Antibody Fv edits against an HTH arsR-type domain-containing protein from Alphaproteobacteria

Target sequence: MANYSASDSATLDRAFHALGDATRRGVIAQLSLGEASIAELAEPYDMALPSFLQHVRVLEKAGLVSSRKEGRVRHCRLEAARLAELKSWITQYQQAWAARLDRLDTFLNATDPKKDT

Starting Fv, numbered sequentially along each chain: VH: QVQLQQSGPELVRPGASVKMSCKASGYDFTEHFMHWVKQRPGQALEWIGMILPKLDKSTLNQKFRGKATLNVDKSSNTAYMQLSSLTSEDSAVYYCARLDLGESYWGQGTTLTVSS VL: DIQMTQSPASLSASVGETVTITCRASENVYDDLTWYQQKQGKSPQLLVYNANDLKEGVPSRFSGSGSGTQFSLKINSLQPEDFGGYFCQHSLRAPFTFGGGTKLEVK

All structures and binding changes were computed from each variant's predicted interface, not measured.

Trial 1. Heavy-chain Asp56Ser/light-chain Arg93Leu was predicted to be beneficial and became the parent. In CDR-L3, Arg93 had only grazed target Ala80, whereas leucine settled against it, a natural partner for a methyl group. Position 56 in CDR-H2 had no lasting target contact either way. Heavy-chain Phe33 and Leu52 also reached target Ala29, and heavy-chain Leu55 reached target Pro44. Neither edit was tested alone, so the credit could not be divided.

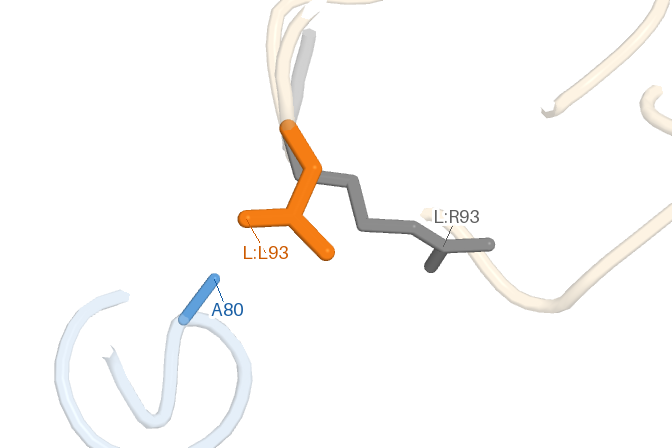
Light-chain Arg93Leu beside target Ala80, with the old side chain gray, the new one orange and target residues blue. Throughout, dashed lines are the polar contacts of just the one model drawn; some don't hold up in repeat predictions, and the text doesn't count them.

Trial 2. Light-chain Asp53Val, in CDR-L2, was predicted to be advantageous and was carried forward. Aspartate had skimmed target Thr91 and Gln95; valine lay against Gln94. Light-chain Tyr49 gained a hydrogen bond to target Gln94, and light-chain Asn50 moved against Thr91, losing its hydrogen bond to Lys87. Salt bridges from heavy-chain Lys57 to target Glu43 and light-chain Asp31 to target Lys87 also disappeared. A small nonpolar group probably suited this uncharged patch of helix better than a carboxylate.

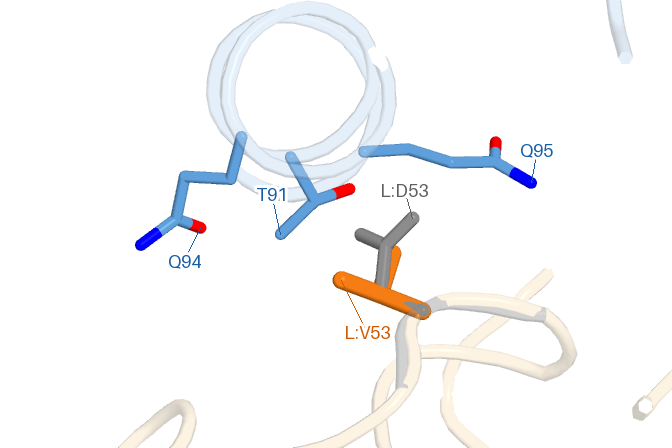
Light-chain Asp53Val near target Thr91, Gln94 and Gln95, with the old binder laid onto the new pose.

Trial 3. Light-chain Leu92Tyr was predicted to be deleterious, so the parent stayed. The CDR-L3 leucine had touched target Ala80, while tyrosine covered Ala80, Ala81 and Ala84 and hydrogen-bonded to the Ala81 backbone. Light-chain Asn50 and Asn52 gained hydrogen bonds too. However, heavy-chain Phe33 left target Ser32, and heavy-chain Lys57 lost its hydrogen bond to target Gln30. The larger ring may have shifted the Fv at the heavy chain's expense.

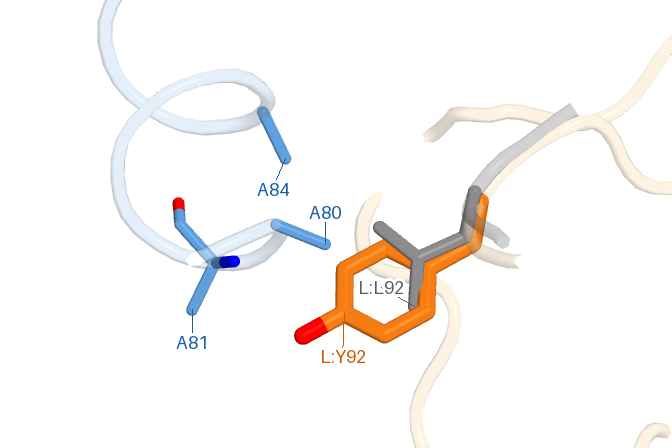
Light-chain Leu92Tyr with target Ala80, Ala81 and Ala84.

Trial 4. Heavy-chain Leu52Pro/light-chain Asn50Ile was predicted to be severely damaging and was dropped. In the parent, Leu52 of CDR-H2 rested on target Ala29, and Asn50 of CDR-L2 lay against target Lys87 and Thr91, hydrogen-bonding to the latter. The variant could not be placed reliably on the target. Proline constrains a loop's backbone and isoleucine has no side-chain hydrogen bonds, so either edit might have been responsible.

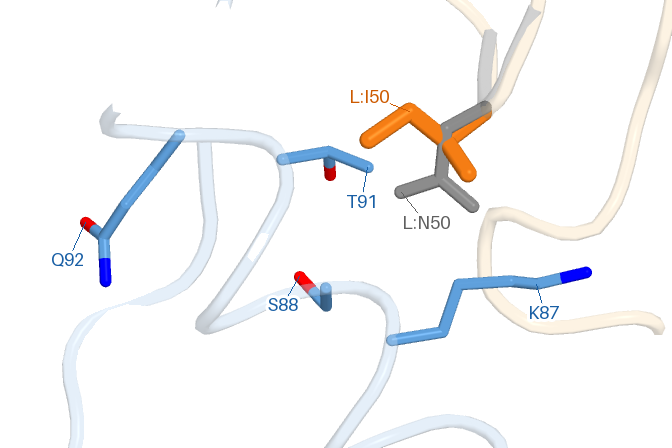
Light-chain Asn50Ile near target Lys87, Ser88, Thr91 and Gln92, with the variant laid onto the earlier design's pose.

Trial 5. Light-chain Ser91Ile, in CDR-L3, was predicted to be damaging and was not kept. Both side chains only brushed target Lys87, so the added bulk bought no packing. Light-chain Asn50 regained its hydrogen bond to target Lys87, while light-chain Tyr49 lost its own to Gln94. These small changes did not clearly explain the result.

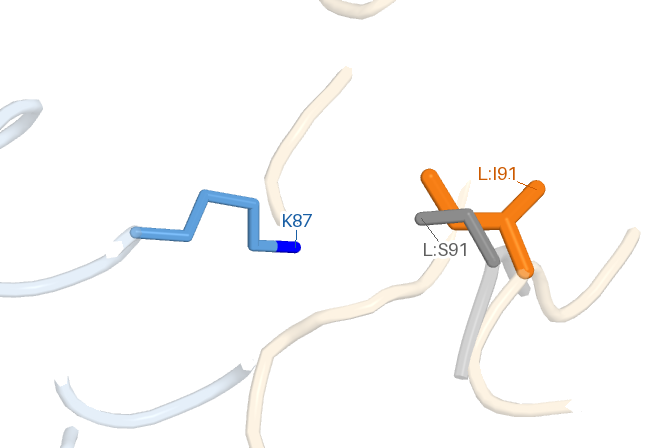
Light-chain Ser91Ile beside target Lys87.

Trial 6. The CDR-H2 pair heavy-chain Leu55Arg/Ser58Gln was predicted to be strongly deleterious and was discarded. Leu55 had sat against target Gln30 and Pro44, while Ser58 made marginal contact with target Leu33. No dependable pose emerged for the variant. Putting a long, charged side chain on a nonpolar proline ring was a plausible cause, although the glutamine could also have contributed.

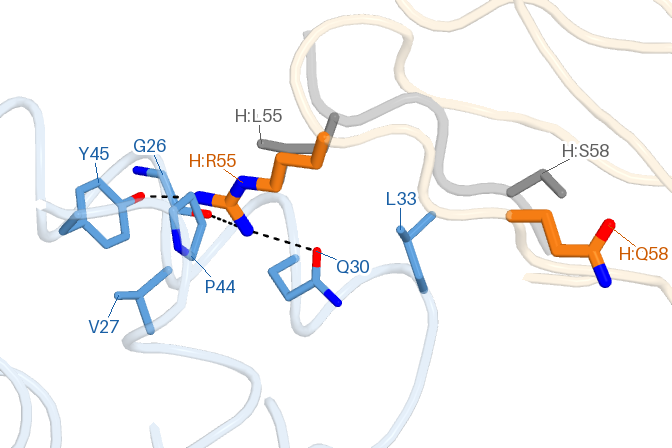
Heavy-chain Leu55Arg/Ser58Gln with target Gly26, Val27, Gln30, Leu33, Pro44 and Tyr45.

Trial 7. Heavy-chain Leu101Phe, in CDR-H3, was predicted to be beneficial, and the variant became the parent. Like leucine, phenylalanine packed against target Lys87 and Thr91, one helical turn apart. Light-chain Asn50 and Asn52 gained hydrogen bonds to target Ser88 and Gln95, respectively. The flat ring probably covered the lysine's hydrocarbon stem and the threonine's methyl group more fully.

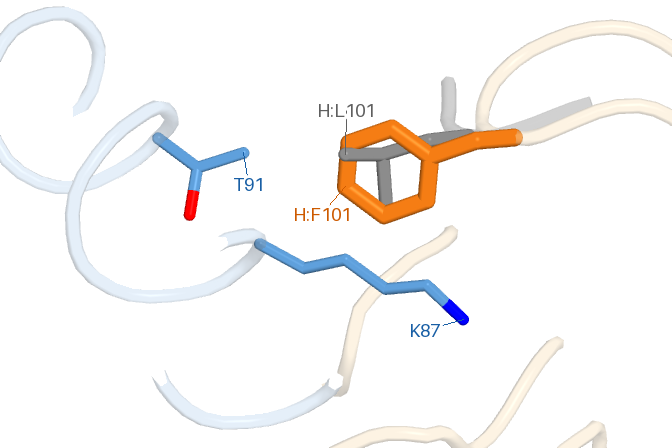
Heavy-chain Leu101Phe with target Lys87 and Thr91.

Trial 8. Light-chain Tyr30Leu was predicted to be highly damaging, leaving the parent unchanged. The CDR-L1 tyrosine had spanned target Ala81 and Ala84, but leucine reached only Ala81. Hydrogen bonds from heavy-chain Lys57 to target Gln30 and light-chain Asn50 to target Ser88 vanished, as did light-chain Val53's contact with Thr91. Alanines leave a shallow surface on a helix, which a broad ring apparently covered better than a shorter, branched group.

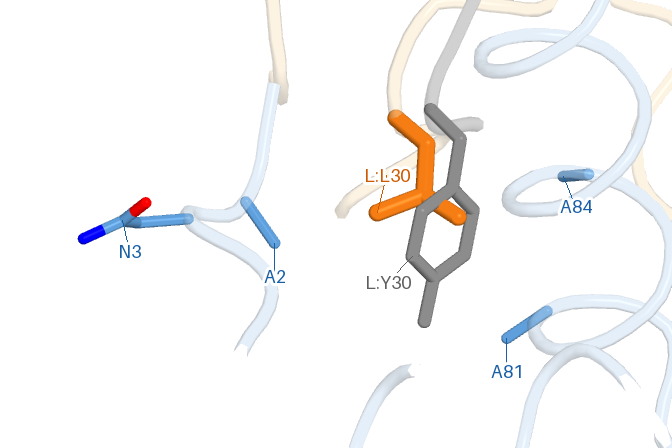
Light-chain Tyr30Leu with target Ala2, Asn3, Ala81 and Ala84.

Trial 9. Light-chain Asn50Gln was predicted to be neutral and was not adopted. Asparagine had hydrogen-bonded to target Ser88 and Thr91, whereas the longer glutamine simply leaned on Thr91. Light-chain Val53 lost contact with that threonine, but the backbone of light-chain Ser91 gained a hydrogen bond to target Lys87. The asparagine's bonds therefore seemed replaceable.

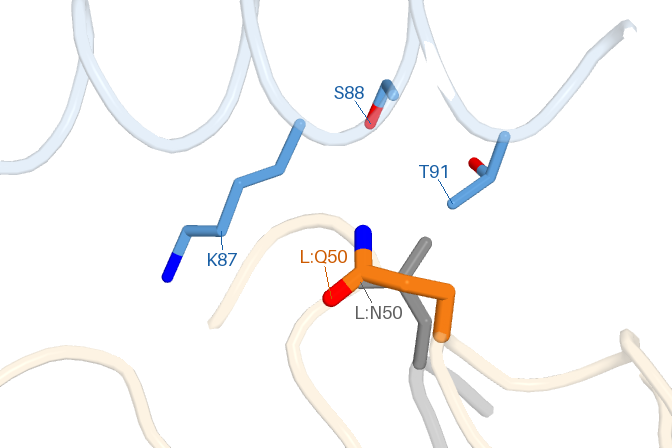
Light-chain Asn50Gln with target Lys87, Ser88 and Thr91.

Trial 10. Light-chain Asp32Glu/Leu92Ile was predicted to be strongly deleterious and was set aside. In CDR-L1, glutamate kept the salt bridge to target Lys87 but packed against that lysine instead of Ala84. Isoleucine still touched target Ala80. Light-chain Asn50 lost its hydrogen bond to target Ser88 and formed one to Lys87, and light-chain Val53 left Thr91. With charge and hydrophobicity preserved, side-chain length or branching was the likely problem, though the edits were not separated.

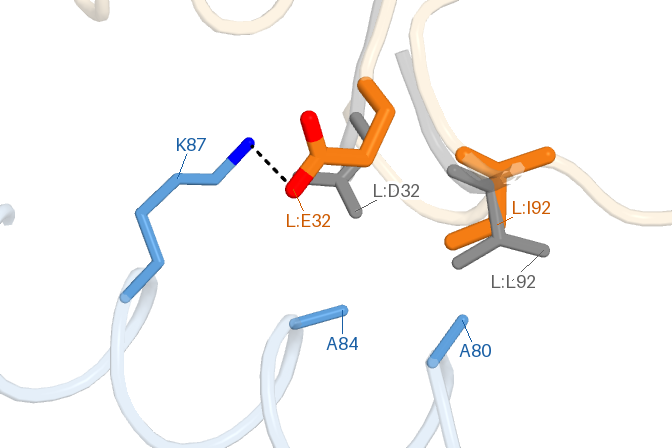
Light-chain Asp32Glu/Leu92Ile with target Ala80, Ala84 and Lys87.

Trial 11. Heavy-chain Phe101Trp was predicted to be tolerated, with no clear gain, so phenylalanine stayed. Tryptophan retained target Lys87 and Thr91 and extended to Ile90. Heavy-chain Leu52 picked up target Leu33, while light-chain Asn50 lost its hydrogen bond to Ser88. The site evidently had room for a larger, mostly nonpolar ring.

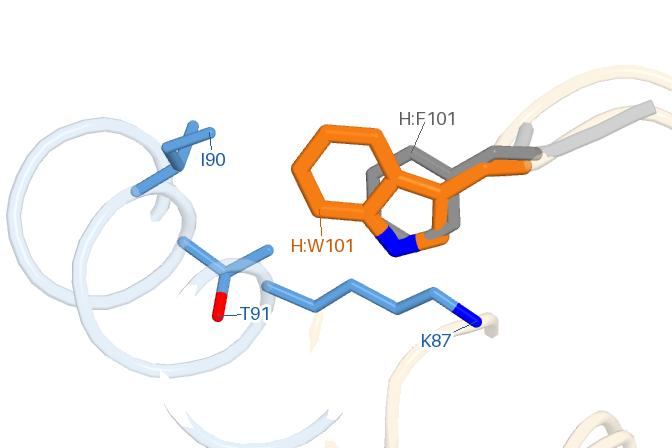
Heavy-chain Phe101Trp with target Lys87, Ile90 and Thr91.

Trial 12. Heavy-chain Phe101Tyr was predicted to be severely deleterious and was rejected. Tyrosine held on to target Lys87 but lost Thr91. Light-chain Asp31 and Asn50 both lost hydrogen bonds to target Ser88, the asparagine turning to Lys87, and heavy-chain Phe33 left target Ser32. Since tryptophan had been accommodated, bulk alone was an unlikely cause. More probably, the hydroxyl at the ring's tip was poorly accommodated and displaced the ring.

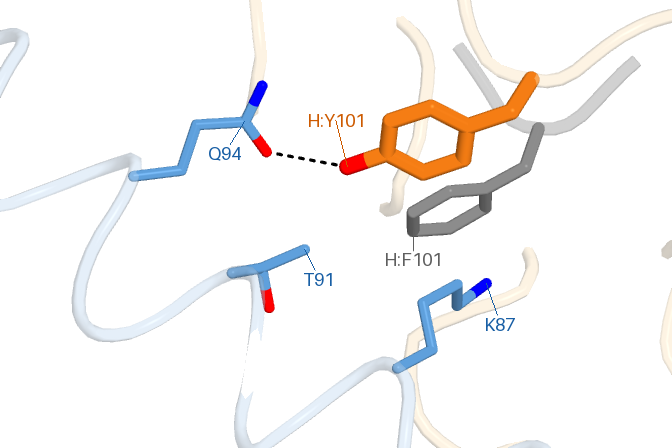
Heavy-chain Phe101Tyr with target Lys87, Thr91 and Gln94.

Trial 13. Heavy-chain Thr59Asn, in CDR-H2, was predicted to be damaging and was not retained. Both residues packed against target Leu33 and hydrogen-bonded to its backbone. The losses lay nearby: heavy-chain Met50 left target Ser32, and heavy-chain Lys57 no longer bonded to target Gln30. Threonine's compact pairing of hydroxyl and methyl may have seated the loop better than an amide could.

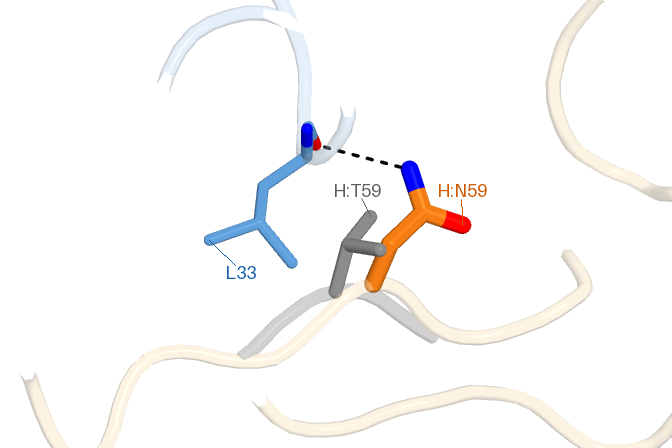
Heavy-chain Thr59Asn beside target Leu33.

Trial 14. Light-chain Tyr30Arg/Asp32Asn was predicted to be highly deleterious, and the parent was kept. Tyr30 had covered target Ala81 and Ala84, while Asp32 touched Ala84 and paired with Lys87. The variant's position on the target was too uncertain to assign contacts. The edits removed both the ring and the negative charge and added a positive charge near the lysine, any of which could have hurt.

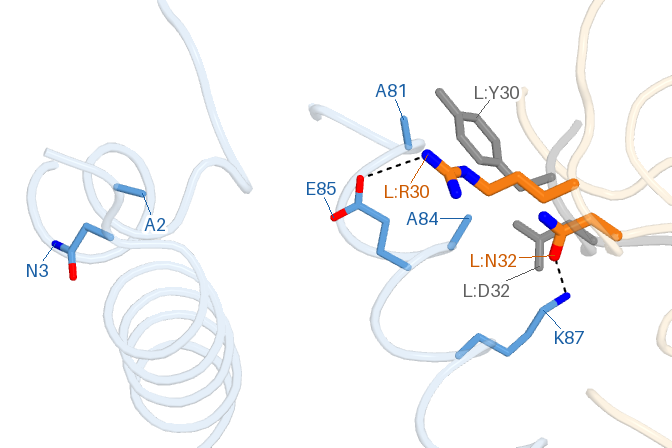
Light-chain Tyr30Arg/Asp32Asn with target Ala2, Asn3, Ala81, Ala84, Glu85 and Lys87.

Trial 15. Heavy-chain Leu52Gly was predicted to be severely damaging and was abandoned. Leucine had rested on target Ala29, and without it no credible pose was found. Glycine removed the nonpolar side chain and may also have loosened CDR-H2. This suggested that losing Leu52 could have been enough to account for trial 4, although the isoleucine there remained untested alone.

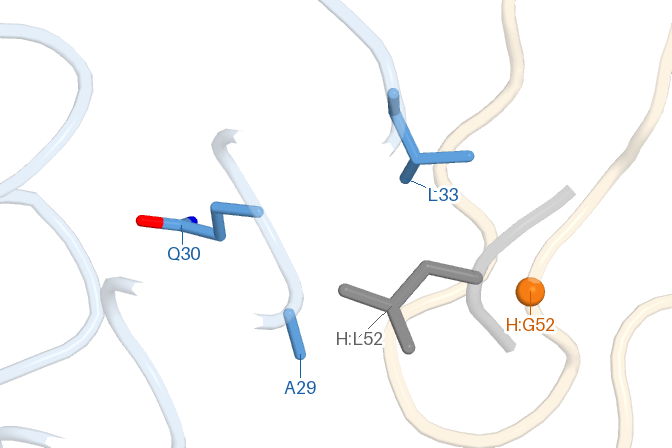
Heavy-chain Leu52Gly with target Ala29, Gln30 and Leu33.

Trial 16. Light-chain Tyr49Leu, a framework edit, was predicted to be neutral and was not taken up. In this parent, tyrosine only skirted target Thr91 and Gln94, as did leucine. Heavy-chain Phe101 gained contact with target Ile90, and the light-chain Ser91 backbone bonded to target Lys87, while light-chain Asn52 lost its hydrogen bond to Gln95. This peripheral position appeared not to need a ring.

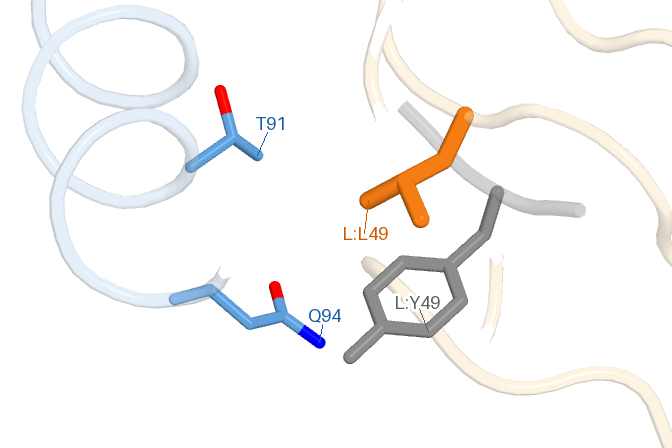
Light-chain Tyr49Leu with target Thr91 and Gln94.

The best design was the trial 7 variant, carrying heavy-chain Asp56Ser/Leu101Phe and light-chain Asp53Val/Arg93Leu. It was predicted to be far better than the starting Fv, with a confidently modelled interface.

Final sequence: VH: QVQLQQSGPELVRPGASVKMSCKASGYDFTEHFMHWVKQRPGQALEWIGMILPKLSKSTLNQKFRGKATLNVDKSSNTAYMQLSSLTSEDSAVYYCARLDFGESYWGQGTTLTVSS VL: DIQMTQSPASLSASVGETVTITCRASENVYDDLTWYQQKQGKSPQLLVYNANVLKEGVPSRFSGSGSGTQFSLKINSLQPEDFGGYFCQHSLLAPFTFGGGTKLEVK

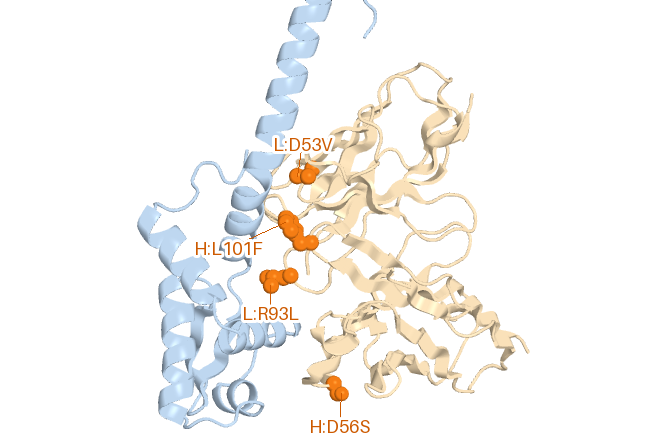
The whole final complex, with the target pale blue, the binder pale orange and side chains that differ from the start as orange spheres.

The predictions favored a binder that held two target patches at once. On the patch formed by Ala29, Gln30, Ser32, Leu33 and Pro44, they favored nonpolar packing from heavy-chain Phe33, Met50, Leu52 and Leu55, with hydrogen bonds from Lys57 and Thr59. Leu52 was especially sensitive, and threonine outperformed asparagine at position 59.

Along the target helix from Ala80 to Gln95, the favored design put light-chain Leu92 and Leu93 on Ala80, the light-chain Tyr30 ring across Ala81 and Ala84, and light-chain Asp32 opposite Lys87. Heavy-chain position 101 did best with a ring lacking a hydroxyl, phenylalanine or tryptophan, over target Lys87 and Thr91. Light-chain position 53 preferred valine to aspartate. Light-chain Asp31, Asn50 and Asn52 supplied hydrogen bonds to target Ser88, Thr91 and Gln95, though position 50 accepted glutamine and neighboring position 49 accepted leucine.

The predictions argued against stripping the side chain from heavy-chain position 52, tyrosine at heavy-chain 101, leucine at light-chain 30, and extra bulk at light-chain 91 or 92. Arginine at heavy-chain 55 or light-chain 30, and replacements of light-chain Asp32, fared badly but were seen only in pairs. Added local contacts were not enough, particularly when the other patch lost its hold.